Scientist: The target is the flagellar protein FliJ from Alphaproteobacteria, possibly just one domain of it.

Target sequence: MHNFSPIIAVRDRKLNALKEEEREIQITCAVARNRTQEAFAAMNAYAEEIRTLEIDLLNELLETELRAIDIAGIEGQLKKAEQKAQELAASYQAAQRLLEATEKEASQTRAKRVQAQAKLNKVTELNRLMENERRLEMNRLQDAEQDEFMDSFSPSSNGFF

The starting design, a minibinder of two helices: SFMKLLKKLLEILKKIFEIKEEIKESGGSDDEDTKEKIKELKELNIEAKALMERLEEEAEERR

Backbone model:
Amino acid sequence: MHNFSPIIAVRDRKLNALKEEEREIQITCAVARNRTQEAFAAMNAYAEEIRTLEIDLLNELLETELRAIDIAGIEGQLKKAEQKAQELAASYQAAQRLLEATEKEASQTRAKRVQAQAKLNKVTELNRLMENERRLEMNRLQDAEQDEFMDSFSPSSNGFF
Amino acid sequence: SFMKLLKKLLEILKKIFEIKEEIKESGGSDDEDTKEKIKELKELNIEAKALMERLEEEAEERR
């Protein structure tokens, strides 16, 4: 006599744990995606600030006598702007790499959940089939007992005869 | 790029400033060293003007 309830319970618990893990990873992906969008926006916003700075510095060079121009100051401003632009680009690239890694992990967790669902479905179907066979065998045994009982009460079977 | 041209202009302006100071320190003497510096200064001014014009054109295209 086979009882599949303990196996179904174990697989149901595993499936539920994987569903929870999948929910948690989807939240992590959403956070990573939002941070990637923020880093991209910050990088592009600063690129626009640099375009404005470049034009302002050109205008200073065109409007100011050579001996009054603070060339070292302008060089410092350009160097500082380039360094910040590089930092923002690196931050964006790091955010992209984290998002890609998180999306890969999410895909792997989904695959595990799909497999666990299939295993649970298979055991559940096997249990249904075995339960149905037990029911049919029990009906066959009950029918045989009832037939024996009815034959013992039949008065016409005594006819000879 | 715009940034690269701007940096090049700044470098040329520094050279122009240095050569002007060298000529001023020599008292504007009419020797061959001073004549060569004046020639170099003239070439650098032409290059700086060309860069300024190119940067102005690119700045206008950004608008």

What is the site like?

Colleague: Two target helices and their connecting loop, which includes Leu66 and Arg67. The helices offer hydrophobic Leu58, Leu61, Leu62, Ile71 and Leu78, alongside charged Arg51, Glu54, Glu75 and Glu82. Every structure and binding change we discuss is computed, not measured.

Scientist: The starting design is our incumbent. Mutating it with Phe2Ala, Lys14Ile, Ile16Met and Arg62Lys: keep or toss?

Colleague: Toss; predicted binding worsens greatly. In the incumbent, Phe2 rests on the target's Glu54 and Leu58, Lys14 pairs with Glu75, Ile16 grazes Leu66, and Arg62 engages Arg51 and Glu54. The variant has no reliable pose, and no single mutation can be blamed.

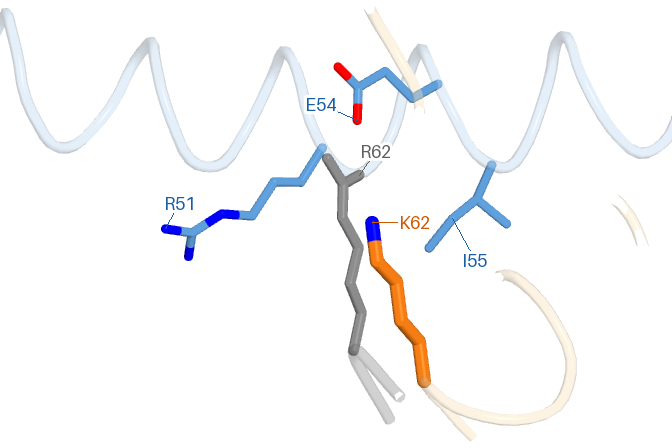
Arg62Lys near target Arg51, Glu54 and Ile55, with the old side chain gray, the new one orange and target residues blue. Only one of the repeated predictions is pictured each time, with dashes for its possible hydrogen bonds; the discussion ignores those that don't recur across predictions.

Scientist: In which direction do Leu13Tyr, Lys14Ile, Phe17Tyr and Arg62Ala push binding?

Colleague: Far downward, in the prediction. The binder's Leu13 and Phe17 normally cover the target's loop at Leu66. Both become larger and more polar while the salt bridges from Lys14 and Arg62 are removed, and no convincing complex emerges.

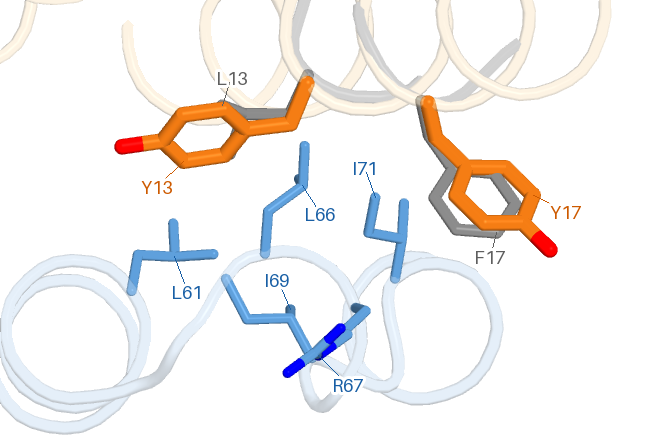
Phe17Tyr and Leu13Tyr, laid onto the incumbent's pose, near target Leu66, Arg67 and Ile71.

Scientist: If Met52Lys were the only difference, would binding remain the same?

Colleague: No, it is predicted to increase. On the binder's second helix, lysine lies against the target's Leu62 as methionine did, presumably using its hydrocarbon stem. Elsewhere, binder Leu6 gains Leu58 and Leu61, and Leu9 gains Leu61, while Leu13 leaves Leu66. That resettling may explain the gain. This becomes the incumbent.

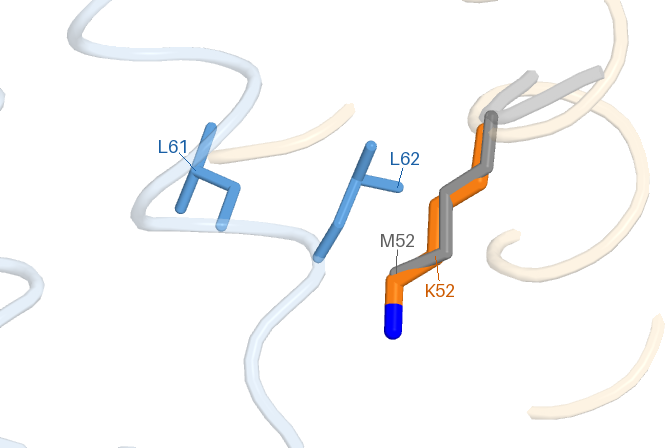
Met52Lys beside target Leu61 and Leu62.

Scientist: Does binding get worse or better with Leu9His, Lys14Leu, Ala59Val and Arg62Gln?

Colleague: Much worse, most likely. The variant cannot be placed with confidence. It puts a polar ring where binder Leu9 meets the target's Leu61, enlarges Ala59 near Ile55 and Leu58, and removes the charges that pair with Glu75 and Glu54. Any of these could matter.

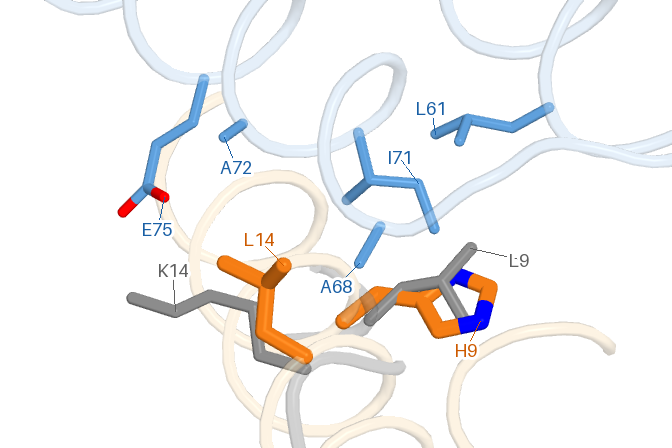
Lys14Leu and Leu9His near target Leu61, Ile71 and Glu75.

Scientist: Phe17His: keep or toss?

Colleague: Toss; modelled binding worsens. The binder's phenylalanine spreads over target Leu66, Arg67, Ala68 and Ile71. Histidine hydrogen-bonds to the Leu66 backbone but packs only against Arg67 and Ile71. Here the new bond apparently fails to repay the lost hydrophobic cover.

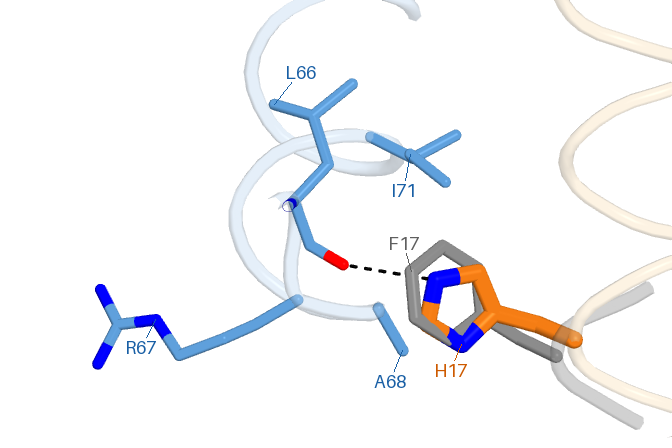
Phe17His at target Leu66, Arg67, Ala68 and Ile71.

Scientist: Which way does Phe2Trp push binding?

Colleague: Steeply downward, as computed. Phe2, near the start of the binder's first helix, now sits against the target's Glu54 and Ile55. Tryptophan yields no trustworthy pose, perhaps because its double ring is too large there.

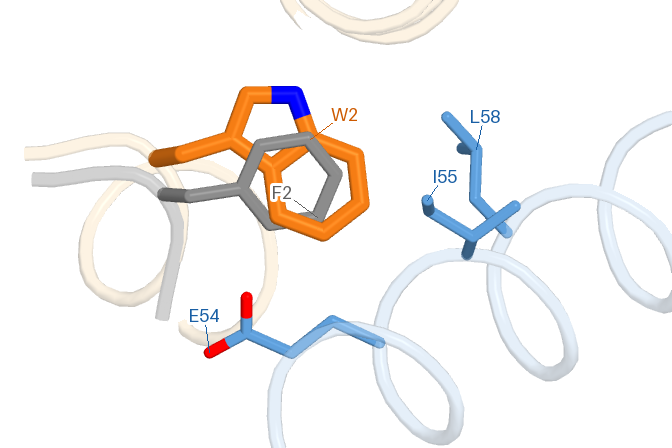
Phe2Trp beside target Glu54, Ile55 and Leu58.

Scientist: With Leu6Trp alone, would binding stay the same?

Colleague: No, a large decrease is predicted. Binder Leu6 nestles among Leu58, Leu61 and Leu78, spanning both target helices. The tryptophan variant finds no dependable fit, which suggests little room for extra bulk.

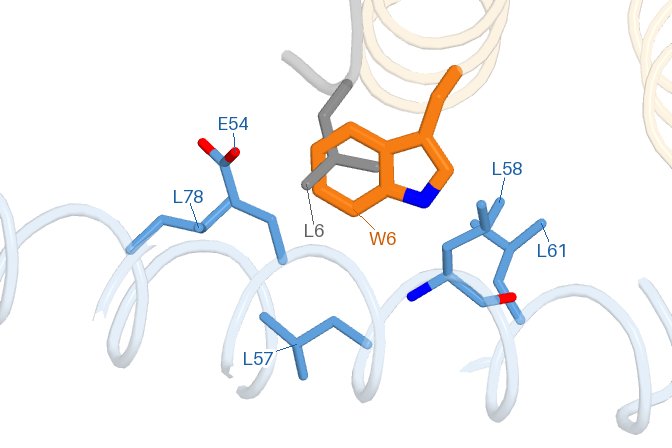
Leu6Trp among target Leu58, Leu61 and Leu78.

Scientist: Is binding worse or better with Phe2Met?

Colleague: Most likely neither. Flexible methionine keeps the target's Glu54 and Ile55 and reaches Leu58. Binder Met3, Leu6 and Lys7 add contacts with Glu54 or Glu82, but Leu6 loses Leu61. An aromatic ring seems dispensable here, though the incumbent stays.

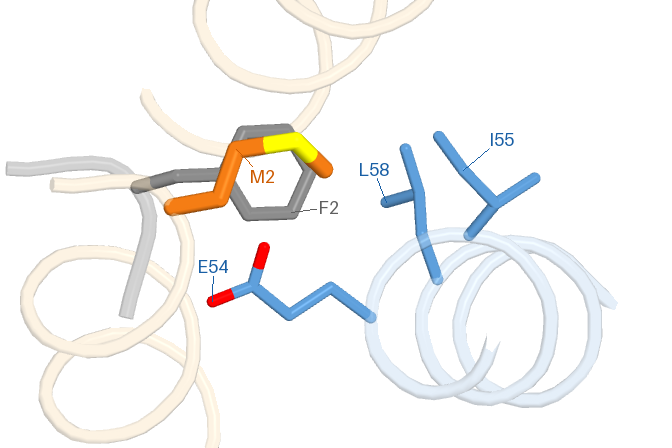
Phe2Met beside target Glu54, Ile55 and Leu58.

Scientist: And Phe2Leu, keep or toss?

Colleague: Toss; binding is expected to worsen. Leucine holds the target's Glu54 but loses Ile55. The neighbors gain what they did with methionine, but binder Leu6 now leaves both Leu61 and Leu78. Hydrophobicity alone seems insufficient; a shorter, branched side chain may seat the helix less well.

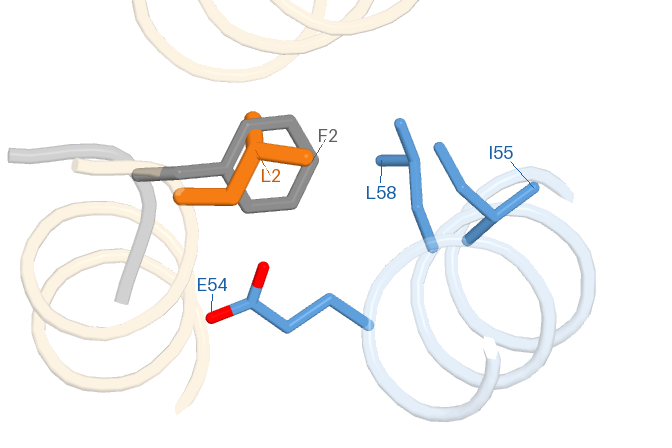
Phe2Leu beside target Glu54, Ile55 and Leu58.

Scientist: Where does Leu55Glu take binding?

Colleague: A long way down, by prediction. Leu55, on the binder's second helix, leans on the target's Leu58. Glutamate gives no credible pose, plausibly because it brings a negative charge to a hydrophobic contact near the target's Glu54.

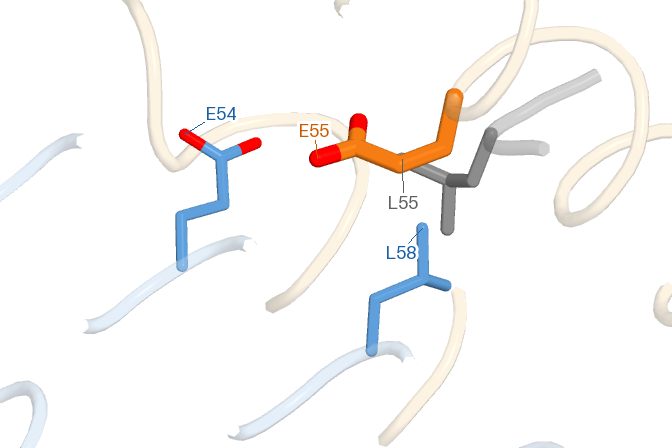
Leu55Glu near target Glu54 and Leu58.

Scientist: If Leu9Ile were the only change, would binding hold steady?

Colleague: No, it would fall sharply in the model. Binder Leu9 touches the target's Leu61, and with isoleucine the pose becomes uncertain. The contacts don't explain so large an effect, though isoleucine branches closer to the backbone and may fit the helix less well.

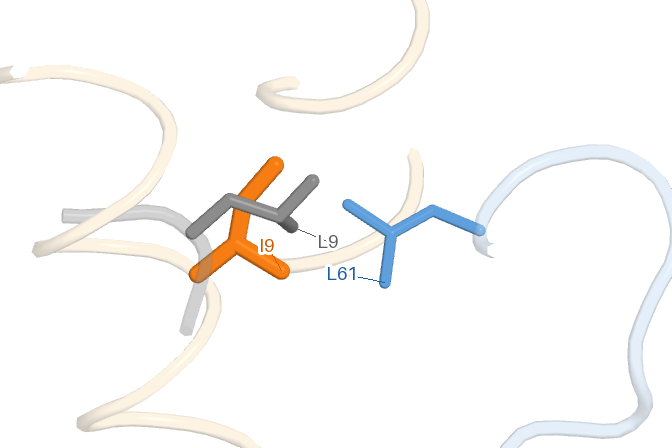
Leu9Ile next to target Leu61.

Scientist: Worse or better with Phe2Tyr, Met3His, Lys7His and Phe17Tyr?

Colleague: Far worse, the prediction says. Polar groups arrive where binder Phe2, Met3 and Phe17 pack against the target, including at Ile55, Leu78 and Leu66, and Lys7's salt bridge partner Glu82 gets histidine instead. Without a reliable complex, their effects can't be separated.

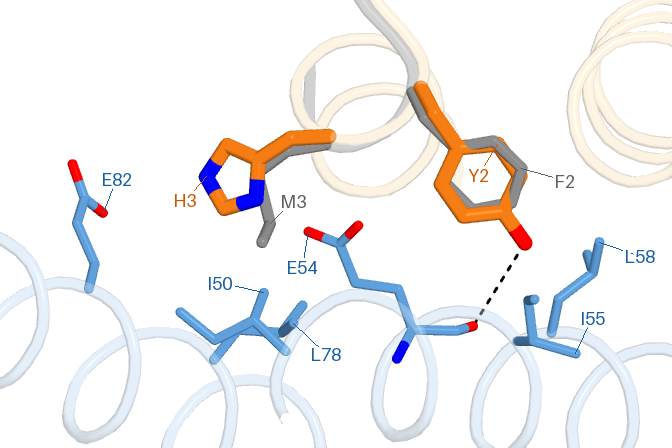
Phe2Tyr and Met3His near target Glu54, Ile55 and Leu78.

Scientist: Met3Ser, Leu6Arg, Glu56Arg and Arg62Gln: keep or toss?

Colleague: Toss; computed binding is much poorer, with no settled pose. Arginine among the target leucines around binder position 6 is a natural suspect. But Met3 also shrinks, Glu56 reverses charge beside target Leu62, and Arg62's salt bridge goes.

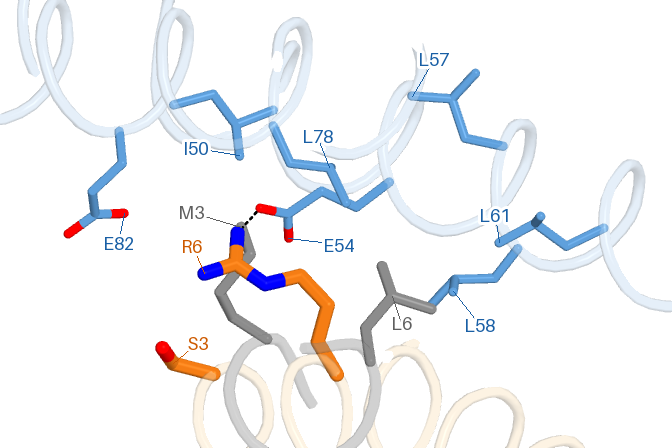
Leu6Arg and Met3Ser near target Glu54, Leu58, Leu61 and Leu78.

Scientist: In which direction do Lys7Phe, Leu10Val, Lys14Leu and Phe17His push binding?

Colleague: Upward, as predicted, making this the incumbent. Binder Phe7 replaces a salt bridge to Glu82 with packing along the target's Leu78, Lys79 and Glu82. Val10 keeps Leu61, Ile71 and Glu75 but loses Ile74. Leu14 keeps Ile71 and gives up Glu75. His17 bonds to the Leu66 backbone and lies against Arg67 and Ala68.

Broader hydrophobic cover may outweigh the lost salt bridges, but the credit belongs to the set. Phe17His alone was unfavorable, so context may matter, or the others may compensate.

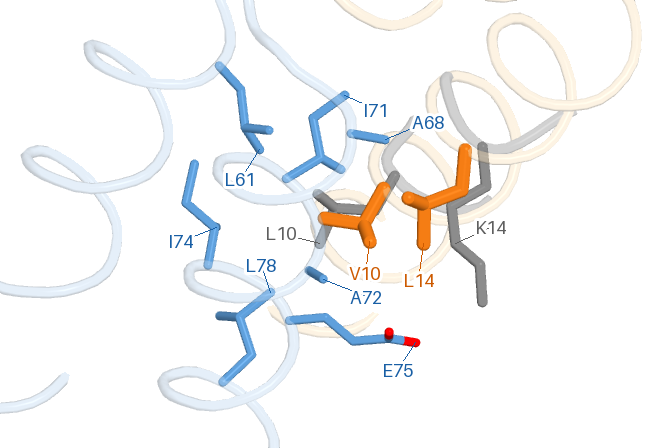
Leu10Val and Lys14Leu near target Leu61, Ile71, Ile74 and Glu75.

Scientist: Would binding remain the same with just Met3Ile?

Colleague: No, a steep drop is expected. Binder Met3 stretches between the target's Glu54 and Leu78, and its backbone hydrogen-bonds to Glu54. Isoleucine leaves the placement in doubt, possibly because it is too short and branched to span that gap.

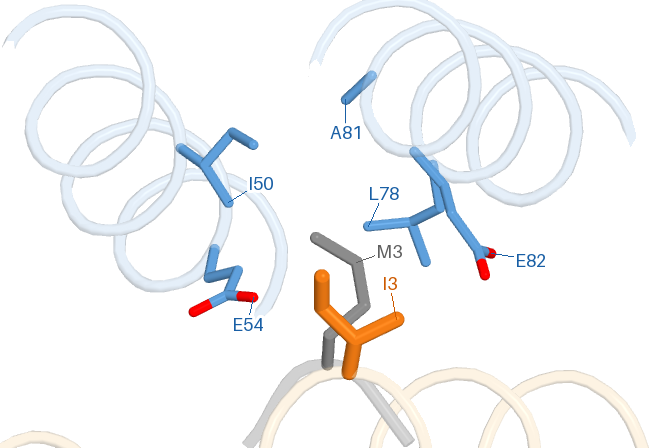
Met3Ile near target Glu54 and Leu78.

Scientist: Does binding get worse or better with Met3Asp, Phe7Tyr, Lys52Ala and Arg62Lys?

Colleague: Much worse, most likely, and no firm pose results. Aspartate could repel the target's Glu54. However, binder Phe7 also gains a hydroxyl near Leu78, Lys52 loses the stem that meets Leu62, and lysine may not reproduce Arg62's bonds.

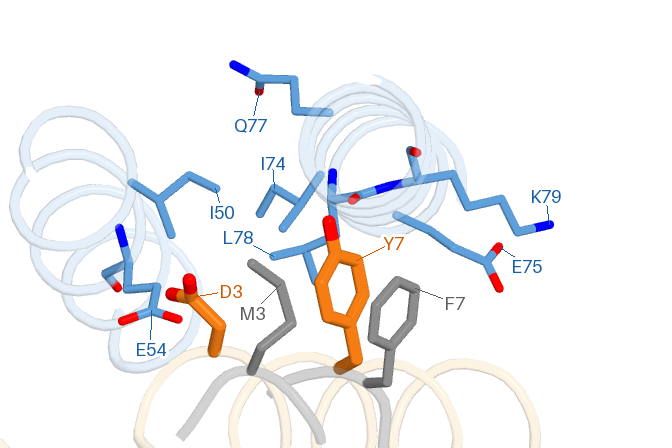
Phe7Tyr and Met3Asp, laid onto the incumbent's pose, near target Glu54, Leu78 and Lys79.

Scientist: Phe2Arg: keep or toss?

Colleague: Toss; predicted binding worsens greatly. Arginine keeps phenylalanine's contact with the target's Glu54 and adds a salt bridge to it, but binder Arg62 loses its own bridge to that residue. The arginines may compete, so a hydrophobic ring is surrendered without a net gain in charge pairing.

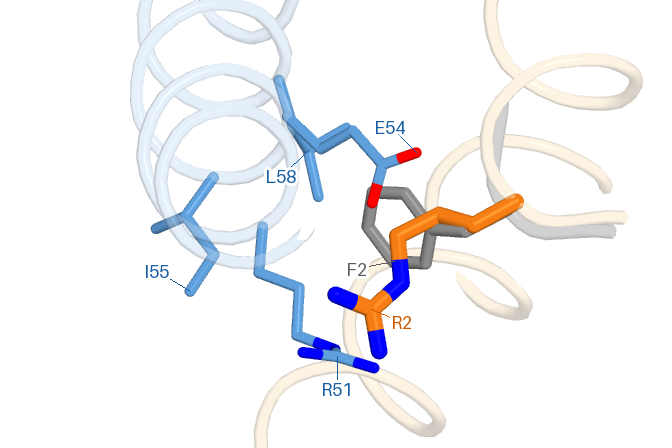
Phe2Arg near target Arg51, Glu54, Ile55 and Leu58.

Scientist: Which way do Phe2Tyr, Met3Glu, Phe7Tyr and Arg62Tyr move binding?

Colleague: Far downward in the model, with no secure placement. Both binder phenylalanines gain hydroxyls, while the target's Glu54 gets an acidic neighbor and loses its partner Arg62. Unfavorable charge is a plausible cause, though it isn't isolated.

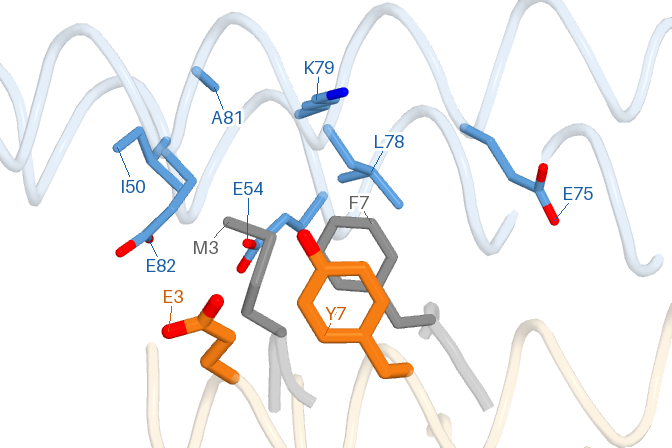
Phe7Tyr and Met3Glu near target Glu54, Leu78, Lys79 and Glu82.

Scientist: With Phe2Leu, Leu14Asp, Glu56Leu and Arg62Ile, would binding be unchanged?

Colleague: No, it is predicted to plunge, and the pose is unresolved. Phe2Leu was already unfavorable alone. Here aspartate also faces the target's hydrophobic Ile71, the contact with Leu62 is altered, and isoleucine cannot make Arg62's bonds to Glu54 and the Arg51 backbone.

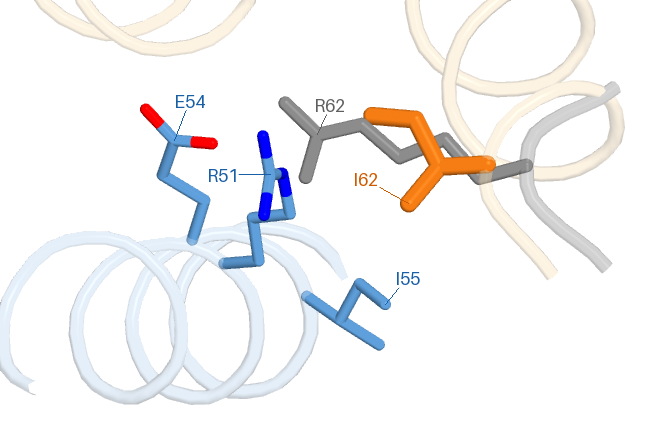
Arg62Ile near target Arg51, Glu54 and Ile55.

Scientist: Which design is best overall?

Colleague: The one carrying Met52Lys, Lys7Phe, Leu10Val, Lys14Leu and Phe17His. It is predicted to bind far better than the start, with a confidently modelled interface.

Its sequence: SFMKLLFKLVEILLKIHEIKEEIKESGGSDDEDTKEKIKELKELNIEAKALKERLEEEAEERR

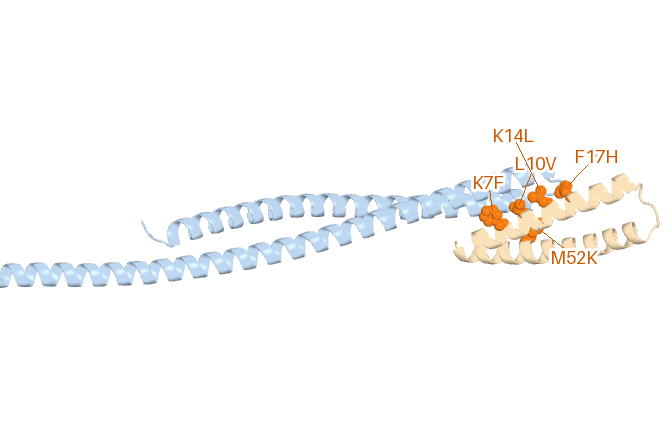
The whole final complex, target pale blue and binder pale orange, with side chains that differ from the start as orange spheres.

Scientist: So what does this target want from a binder?

Colleague: The predictions favor a hydrophobic face on the first helix: phenylalanine or methionine at 2, methionine at 3, and leucine at 6 and 9, covering the target's Glu54, Leu58, Leu61 and Leu78. Phe7, Val10, Leu14 and His17 are favored as a group, running from Leu78 past Ile71 to the loop.

On the second helix, they favor Lys52 against target Leu62 and Leu55 against Leu58. Arg62, paired with Glu54, seems worth keeping, though it is never changed alone.

They argue against tryptophan at 2 or 6, isoleucine at 3 or 9, leucine or arginine at 2, and glutamate at 55. Shape appears to matter as much as hydrophobicity, and a new polar bond is no sure gain if it costs packing or displaces another.